User: The target is the manganese transport regulator from Eubacteriales.

Target sequence: MKQRRVTENYLKTIYELSQKGVVRNQHLVHALSVSRATVSVSVKILAEEGFVYLVDGKYIYLTQKGLQIAKEMNERYQVLCKLLISLGVKPEIASRDACELEHCMGAESFSALKTLVQCEI

Starting minibinder: SELREALEKLAEDPSDDIMDDAWDAAEEALDAAKRRGDRREVRRIKREIREAMESMSPEAREMLDELLAAQ

The predicted pose of the binder on its target:
């Protein structure tokens, strides 16, 4: 469970960064506030597990498998953040808690919650 | 030679891209020597890195210290 959460968080972060430009280890170091050594190990594991691939040994790209997980996590974050804000939670707290919650539910539960948020009561 | 070149560039310019390139070059050189089981070469590479650090910015030295500590 903790390892899956770390994997999902890396993939979502890579996806977000890729919208702004080419992703390298330095961008993950800054975005995640972790050491270069930690990023180096994590990226190698992600590549070994088929979630990312490296171009020229340094440019990080999501595989289809990694992209699908990253998009799902990003969608969960957006929906959960919107829900919490609509309930009166301050944006910074909603964002923090949405980041935690995105890893904690299965597809059936999220689908139901997404339908509720989209229909707006 | 690739490591030496990367370390020379890092000594001149500690920009983020050059820092990443030097990290990658050092890590690959150490990994390749370890895959061959060449402990003498691993020690030689570490020594080369430490010697190059003497002419580097504090920022670059701290990064390479981190790399060496992880080895």
């Amino acid at each position: 469970m903790k390892q899956r959460r770390v994997t999902e968080n890396y993939l979502k972060t890579i996806y977000e960064l890729s919208q702004k430009g080419v992703v390298r280890n330095q961008h993950l170091v800054h975005a995640l506030s972790v050491s270069r050594a930690t990023v180096s190990v994590s990226v190698k594991i992600l590549a070994e597990e088929g979630f990312v691939y490296l171009v020229d040994g340094k440019y990080i790209y999501l595989t289809q498998k990694g992209l699908q997980i990253a998009k799902e996590m990003n969608e969960r974050y957006q929906v959960l953040c919107k829900l919490l804000i609509s309930l009166g939670v301050k944006p910074e707290i909603a964002s923090r808690d949405a980041c935690e919650l995105e890893h904690c539910m299965g597809a059936e539960s999220f689908s139901a919650l997404k339908t509720l948020v989209q229909c707006e009561i | 030679s690739e490591l030496r070149e990367a370390l020379e560039k890092l000594a001149e310019d500690p920009s983020d891209d050059i820092m990443d390139d030097a990290w990658d070059a050092a890590e690959e050189a150490l990994d390749a020597a370890k895959r061959r089981g060449d402990r003498r070469e691993v020690r030689r590479i570490k020594r080369e890195i430490r010697e190059a650090m003497e002419s580097m910015s504090p920022e670059a030295r701290e990064m390479l210290d981190e790399l060496l500590a992880a080895q």

All structures and binding changes here come from computational prediction, not from laboratory measurement.

Is the binder mutation D20->H a predicted gain or loss for binding?

Expert: Seemingly a large loss. D20, in the binder's second helix, forms salt bridges with target R24 and R36 and hydrogen-bonds to the backbone of Q26. The mutant has no reliable docked structure, perhaps because histidine is bulkier and brings no negative charge to the arginines.

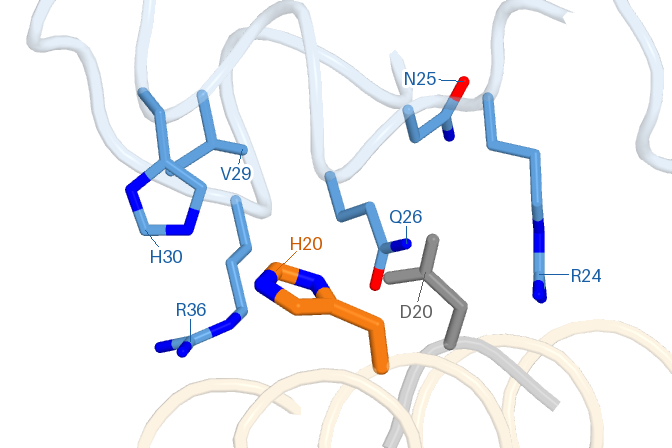
D20->H near target R24, Q26 and R36, with the old side chain gray, the new one orange and target residues blue. Each close-up shows one of several predicted models, with close polar atoms joined by dashes; the text goes by what most predictions agree on, which may be fewer bonds.

User: Report the expected binding outcome of E2->K relative to the parent.

Expert: Likely comparable. Position 2 lies in the first helix, where neither glutamate nor lysine keeps contact with the target, which probably explains why reversing the charge matters so little.

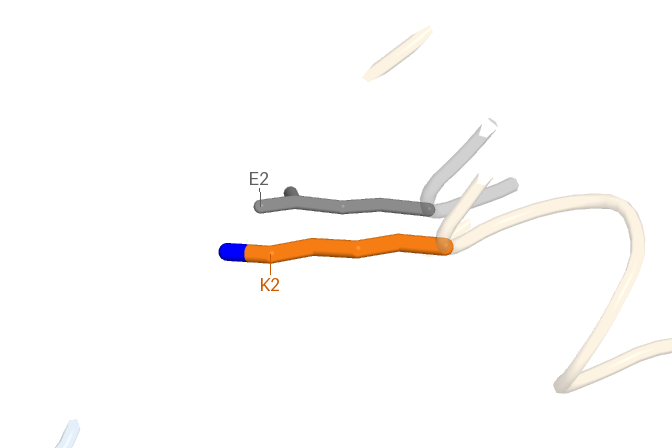
E2->K, with no target residue close enough to draw.

User: Does D17->P + D31->F + A70->G favor or disfavor binding?

Expert: It is predicted to disfavor binding strongly. In the parent, D17 pairs with target R24 and hydrogen-bonds to Q26, D31 pairs with K44, and A70 grazes A37. The mutant cannot be placed with confidence. Acidic partners disappear, and proline and glycine can weaken helices, but the blame cannot be assigned to one mutation.

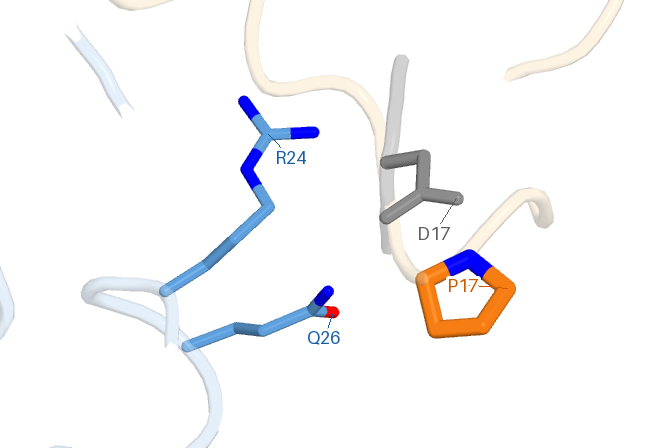
D17->P beside target R24 and Q26, with the mutant laid onto the parent's pose.

User: True or false: E66->M would favor binding.

Expert: False; binding is predicted to weaken. From the fourth helix, E66 hydrogen-bonds to target S35 and the backbone of R36 and A37. Methionine is a poor substitute for a carboxylate in such bonds, a plausible reason why the mutant's placement becomes uncertain.

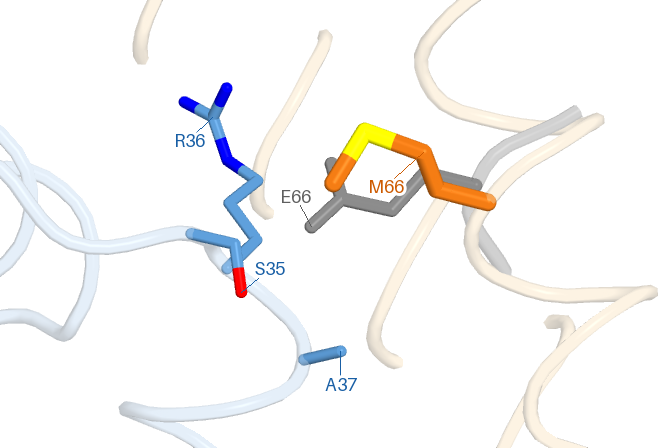
E66->M beside target S35, R36 and A37.

User: If D21->A were the only difference from the parent, would binding stay the same?

Expert: No, it is expected to fall sharply. D21, in the second helix, makes salt bridges with target R24 and K58. Alanine offers these basic residues no charge, and no dependable binding arrangement emerges, suggesting that this acid helps anchor the helix.

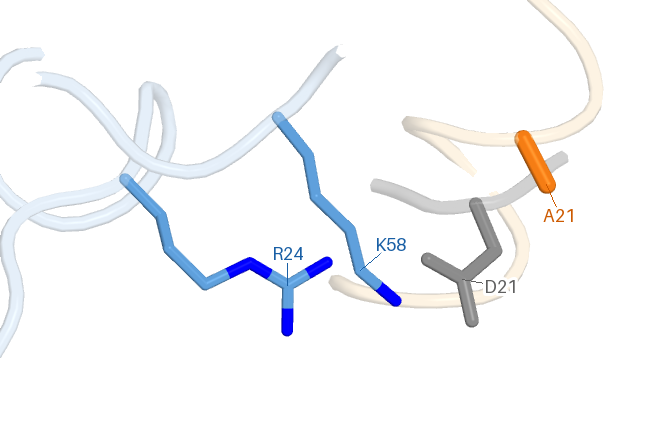
D21->A beside target R24 and K58.

User: Is A70->T a gain or a loss?

Expert: Seemingly neither in the predictions. Near the end of the fourth helix, alanine and threonine alike only brush target A37, so the added bulk and hydroxyl appear to have little to act on.

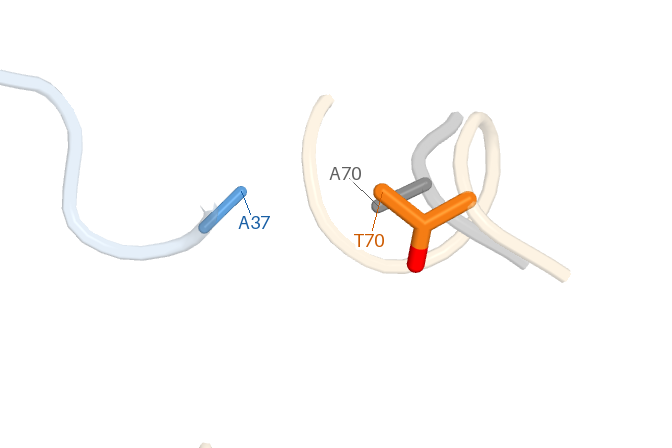
A70->T near target A37.

User: What is the expected outcome of M19->D + E27->W + E66->Y?

Expert: Binding is likely much impaired. Binder M19 rests against target R36, E27 hydrogen-bonds to S40 and pairs with K44, and E66 holds the S35 to A37 stretch. With all of them replaced, the docking is unresolved. Lost packing, lost polar bonds and crowding by the rings could each contribute.

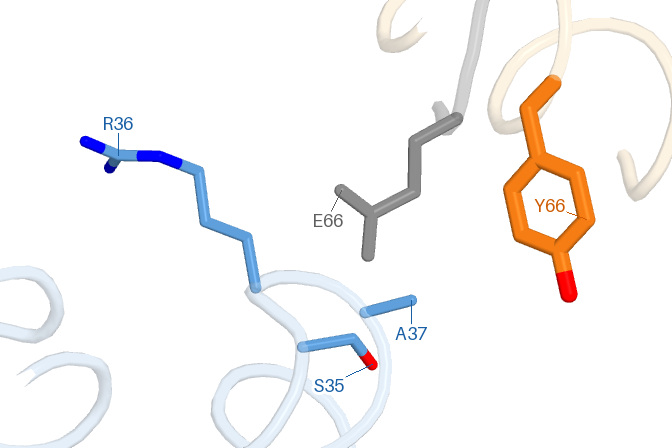
E66->Y near target S35, R36 and A37, with the mutant laid onto the parent's pose.

User: Comment on whether D20->S favors or disfavors binding.

Expert: It favors binding in the predictions, and this mutant becomes the parent. Serine gives up aspartate's salt bridges with target R24 and R36 but hydrogen-bonds to Q26 and R36, while binder D16 stops leaning on Q26. These contacts do not obviously explain a gain. Set beside the histidine result, it suggests that a small polar side chain can serve here even without charge.

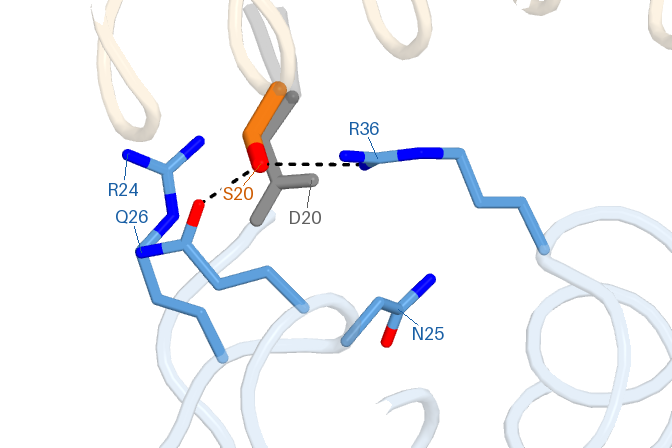
D20->S among target R24, N25, Q26 and R36.

User: True or false: W23->F would favor binding relative to this new parent.

Expert: False; it is predicted to disfavor it. Either ring, projecting from the second helix, lies against target R36 and A37. Binder D16 regains its contact with Q26, but E66 loses its hydrogen bonds to the backbone of R36 and A37. The smaller ring may seat the binder a little differently in this background.

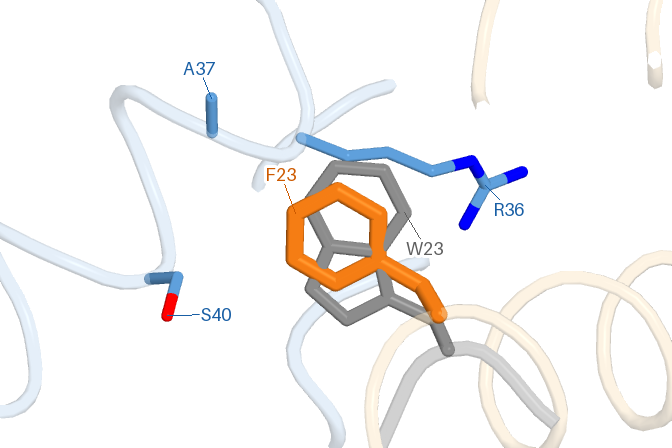
W23->F facing target R36, A37 and S40.

User: With S20->A + D31->N + E66->M as the only differences, would binding stay the same?

Expert: No, the modelled binding drops steeply. Alanine lacks the hydroxyl that S20 offers target Q26 and R36, asparagine lacks the charge that D31 offers K44, and methionine replaces the acid bonded to the backbone of R36 and A37. No trustworthy complex results. E66->M was unfavorable alone in the starting design, but its share here is unknown.

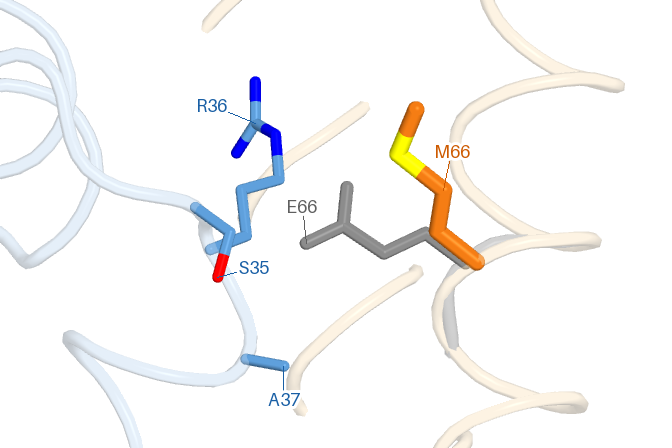
E66->M near target S35, R36 and A37, with the mutant laid onto the parent's pose.

User: Does E66->D come out as a gain or a loss?

Expert: A predicted loss. Glutamate reaches the target backbone at R36 and A37, whereas aspartate makes no lasting contact. The charge is unchanged, so the side chain is probably just too short. Together with methionine, this suggests that the position needs both reach and a good hydrogen-bond acceptor in these parents.

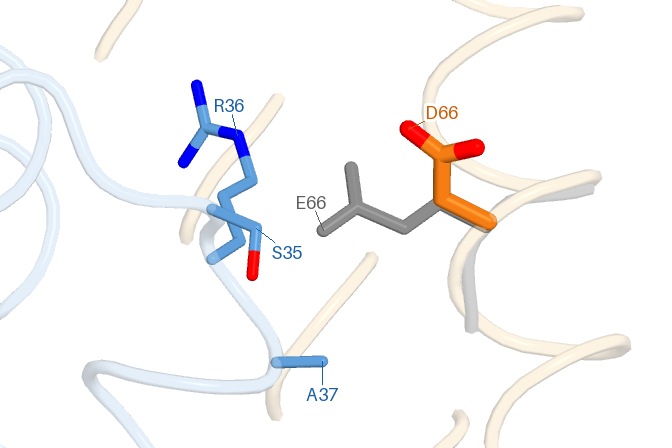
E66->D near target S35, R36 and A37.

User: Report the expected outcome of D31->E.

Expert: Likely comparable to the parent, which is kept. Either acid at this spot in the second helix forms the salt bridge with target K44. A flexible lysine can presumably adjust to the extra length.

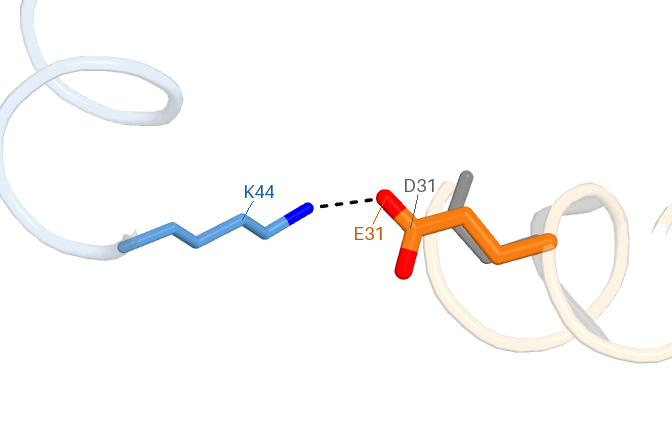
D31->E beside target K44.

User: Does D24->I in the binder favor or disfavor binding?

Expert: It strongly disfavors predicted binding. In this parent, binder D24, midway along the second helix, forms a salt bridge with target R24. Isoleucine cannot, and the mutant finds no convincing position on the target. With serine at position 20, R24 has already lost an acidic partner, so losing another may be especially costly.

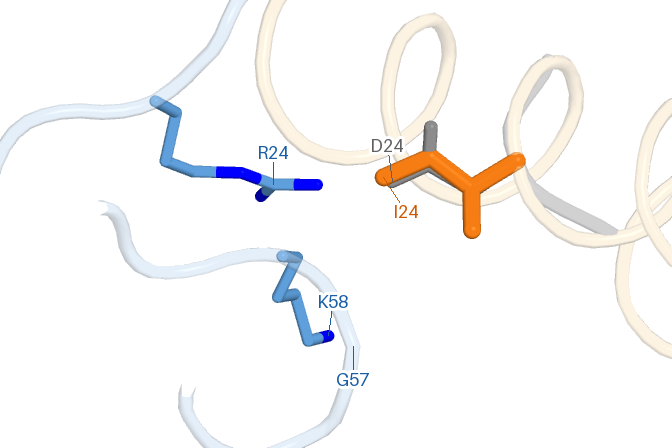
Binder D24->I near target R24, G57 and K58, with the mutant laid onto the parent's pose.

User: True or false: M63->F would favor binding.

Expert: False; it is expected to weaken binding greatly. M63 extends from the fourth helix to lie against target R36. With phenylalanine the binder's location is uncertain, possibly because a rigid ring cannot fit around the arginine as a slender, flexible methionine does.

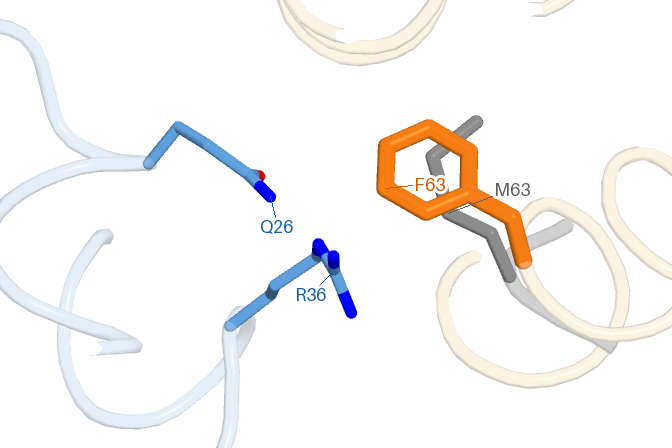
M63->F near target Q26 and R36.

User: Would binding stay the same with E12->R + S20->D + W23->F?

Expert: No, it is predicted to increase, and all three mutations pass into the next parent. Position 12, in the first helix, stays clear of the target before and after. The restored D20 again pairs with target R24 and R36 and bonds to the Q26 backbone, while F23 covers S40 as well as R36 and A37. Binder D16 now rests on Q26 and H30 and hydrogen-bonds to H30, although E66 loses its bonds to the target backbone.

No single mutation can take the credit. Aspartate at 20 and phenylalanine at 23 each lost an earlier one-to-one comparison, so their value seems to depend on the surrounding sequence.

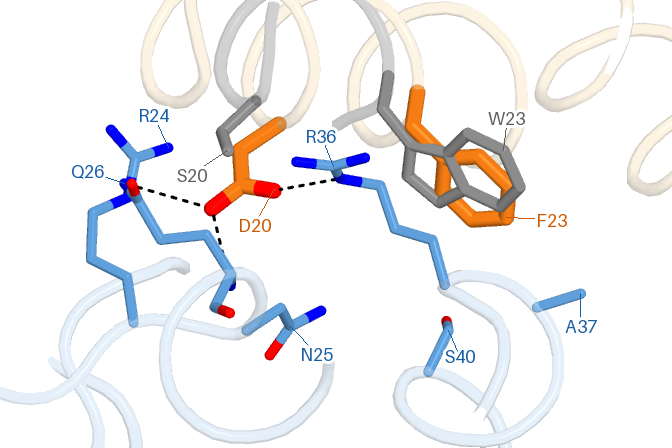
S20->D + W23->F facing target R24, Q26, R36, A37 and S40.

User: On this parent, is binder D24->I a gain or a loss?

Expert: Seemingly a gain in the predictions, and it is carried forward. Here binder D24 only skims target R24, N25 and K58, while isoleucine settles against K58, whose long hydrocarbon stem can suit a nonpolar neighbor. Binder D16 adds a backbone hydrogen bond with R36, and D20 shifts its packing from R24 to N25, keeping its salt bridges.

The same mutation was very unfavorable when it removed a salt bridge. With D20 back beside target R24, the acid at position 24 is probably free to be traded for packing.

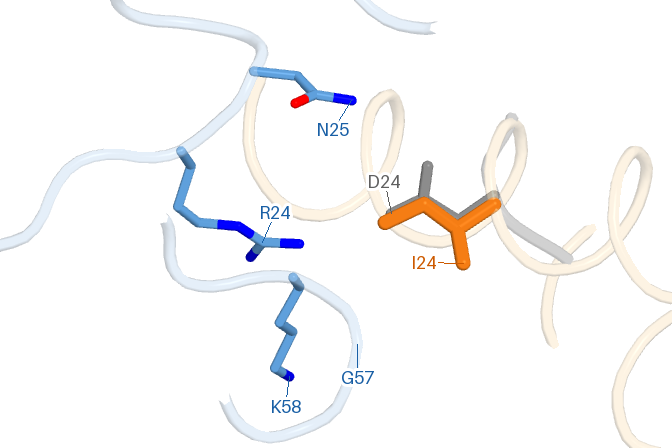
Binder D24->I among target R24, N25, G57 and K58.

User: What is the expected outcome of F23->W?

Expert: Binding is likely impaired, so phenylalanine stays. Both rings contact target R36, A37 and S40. With tryptophan, binder E66 recovers its bonds to the backbone of R36 and A37, but D16 loses its backbone hydrogen bond with R36 and M19 no longer lies against that arginine. The second helix's hold on R36 may matter more in this parent, whereas the serine-containing parent did better with tryptophan.

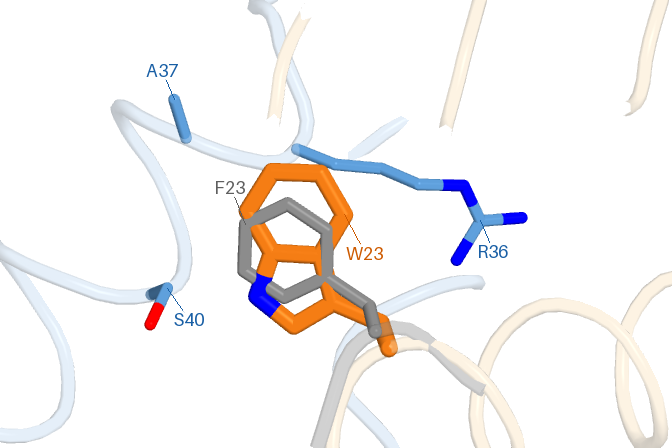
F23->W facing target R36, A37 and S40.

User: Comment on whether M63->L favors or disfavors binding.

Expert: It is predicted to disfavor binding. Leucine still touches target R36, binder D21 gains a salt bridge with K58, and E66 picks up contacts with S35 and the R36 backbone. However, D16 loses its packing against H30 and its backbone hydrogen bond with R36. As with phenylalanine, the inference is that methionine's unbranched, flexible shape fits this spot better.

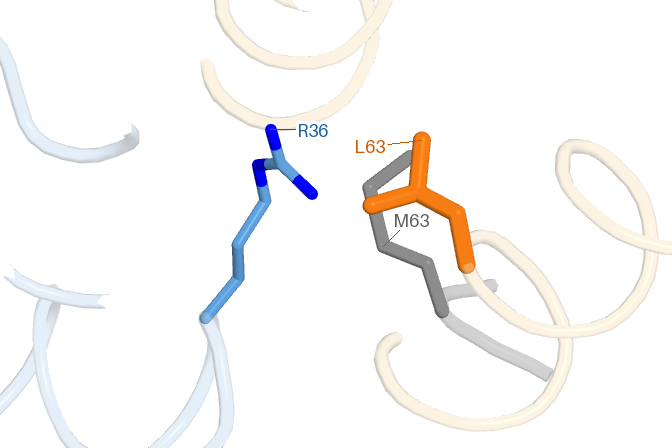
M63->L beside target R36.

User: Which design is best overall, and what does this target want from a binder?

Expert: The best carries E12->R + W23->F + D24->I. It is predicted to bind far better than the starting design, with a confidently modelled interface.

Final minibinder: SELREALEKLARDPSDDIMDDAFIAAEEALDAAKRRGDRREVRRIKREIREAMESMSPEAREMLDELLAAQ

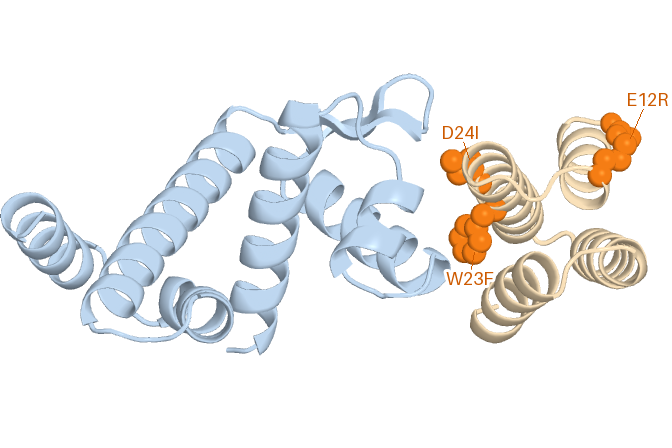
The whole final complex, with the target pale blue, the binder pale orange and the side chains that differ from the start as orange spheres.

The predictions favor a helix that lines up acids against the target's basic residues. Binder D17, D20 and D21 pair with target R24, D16 and D20 with R36, and E27 and D31 with K44. Hydrogen bonds from D16 to H30, D17 and D20 to Q26, and E27 to S40 complete the polar face. Position 20 does best with a small polar residue, aspartate in the final design, while position 31 accepts either acid.

They also favor well-fitted nonpolar contacts: M19, F23 and M63 around target R36, and I24 against K58. The choices at 23 and 24 depend on context, and both pay off only in designs with D20. E66 is worth keeping, since replacing it hurt in earlier parents, although it makes no steady contact in the final complex. Positions 2 and 70 tolerate the substitutions tried.

The predictions argue against histidine at 20, alanine at 21, leucine or phenylalanine at 63, and removing the acid at binder position 24 while it still pairs with target R24.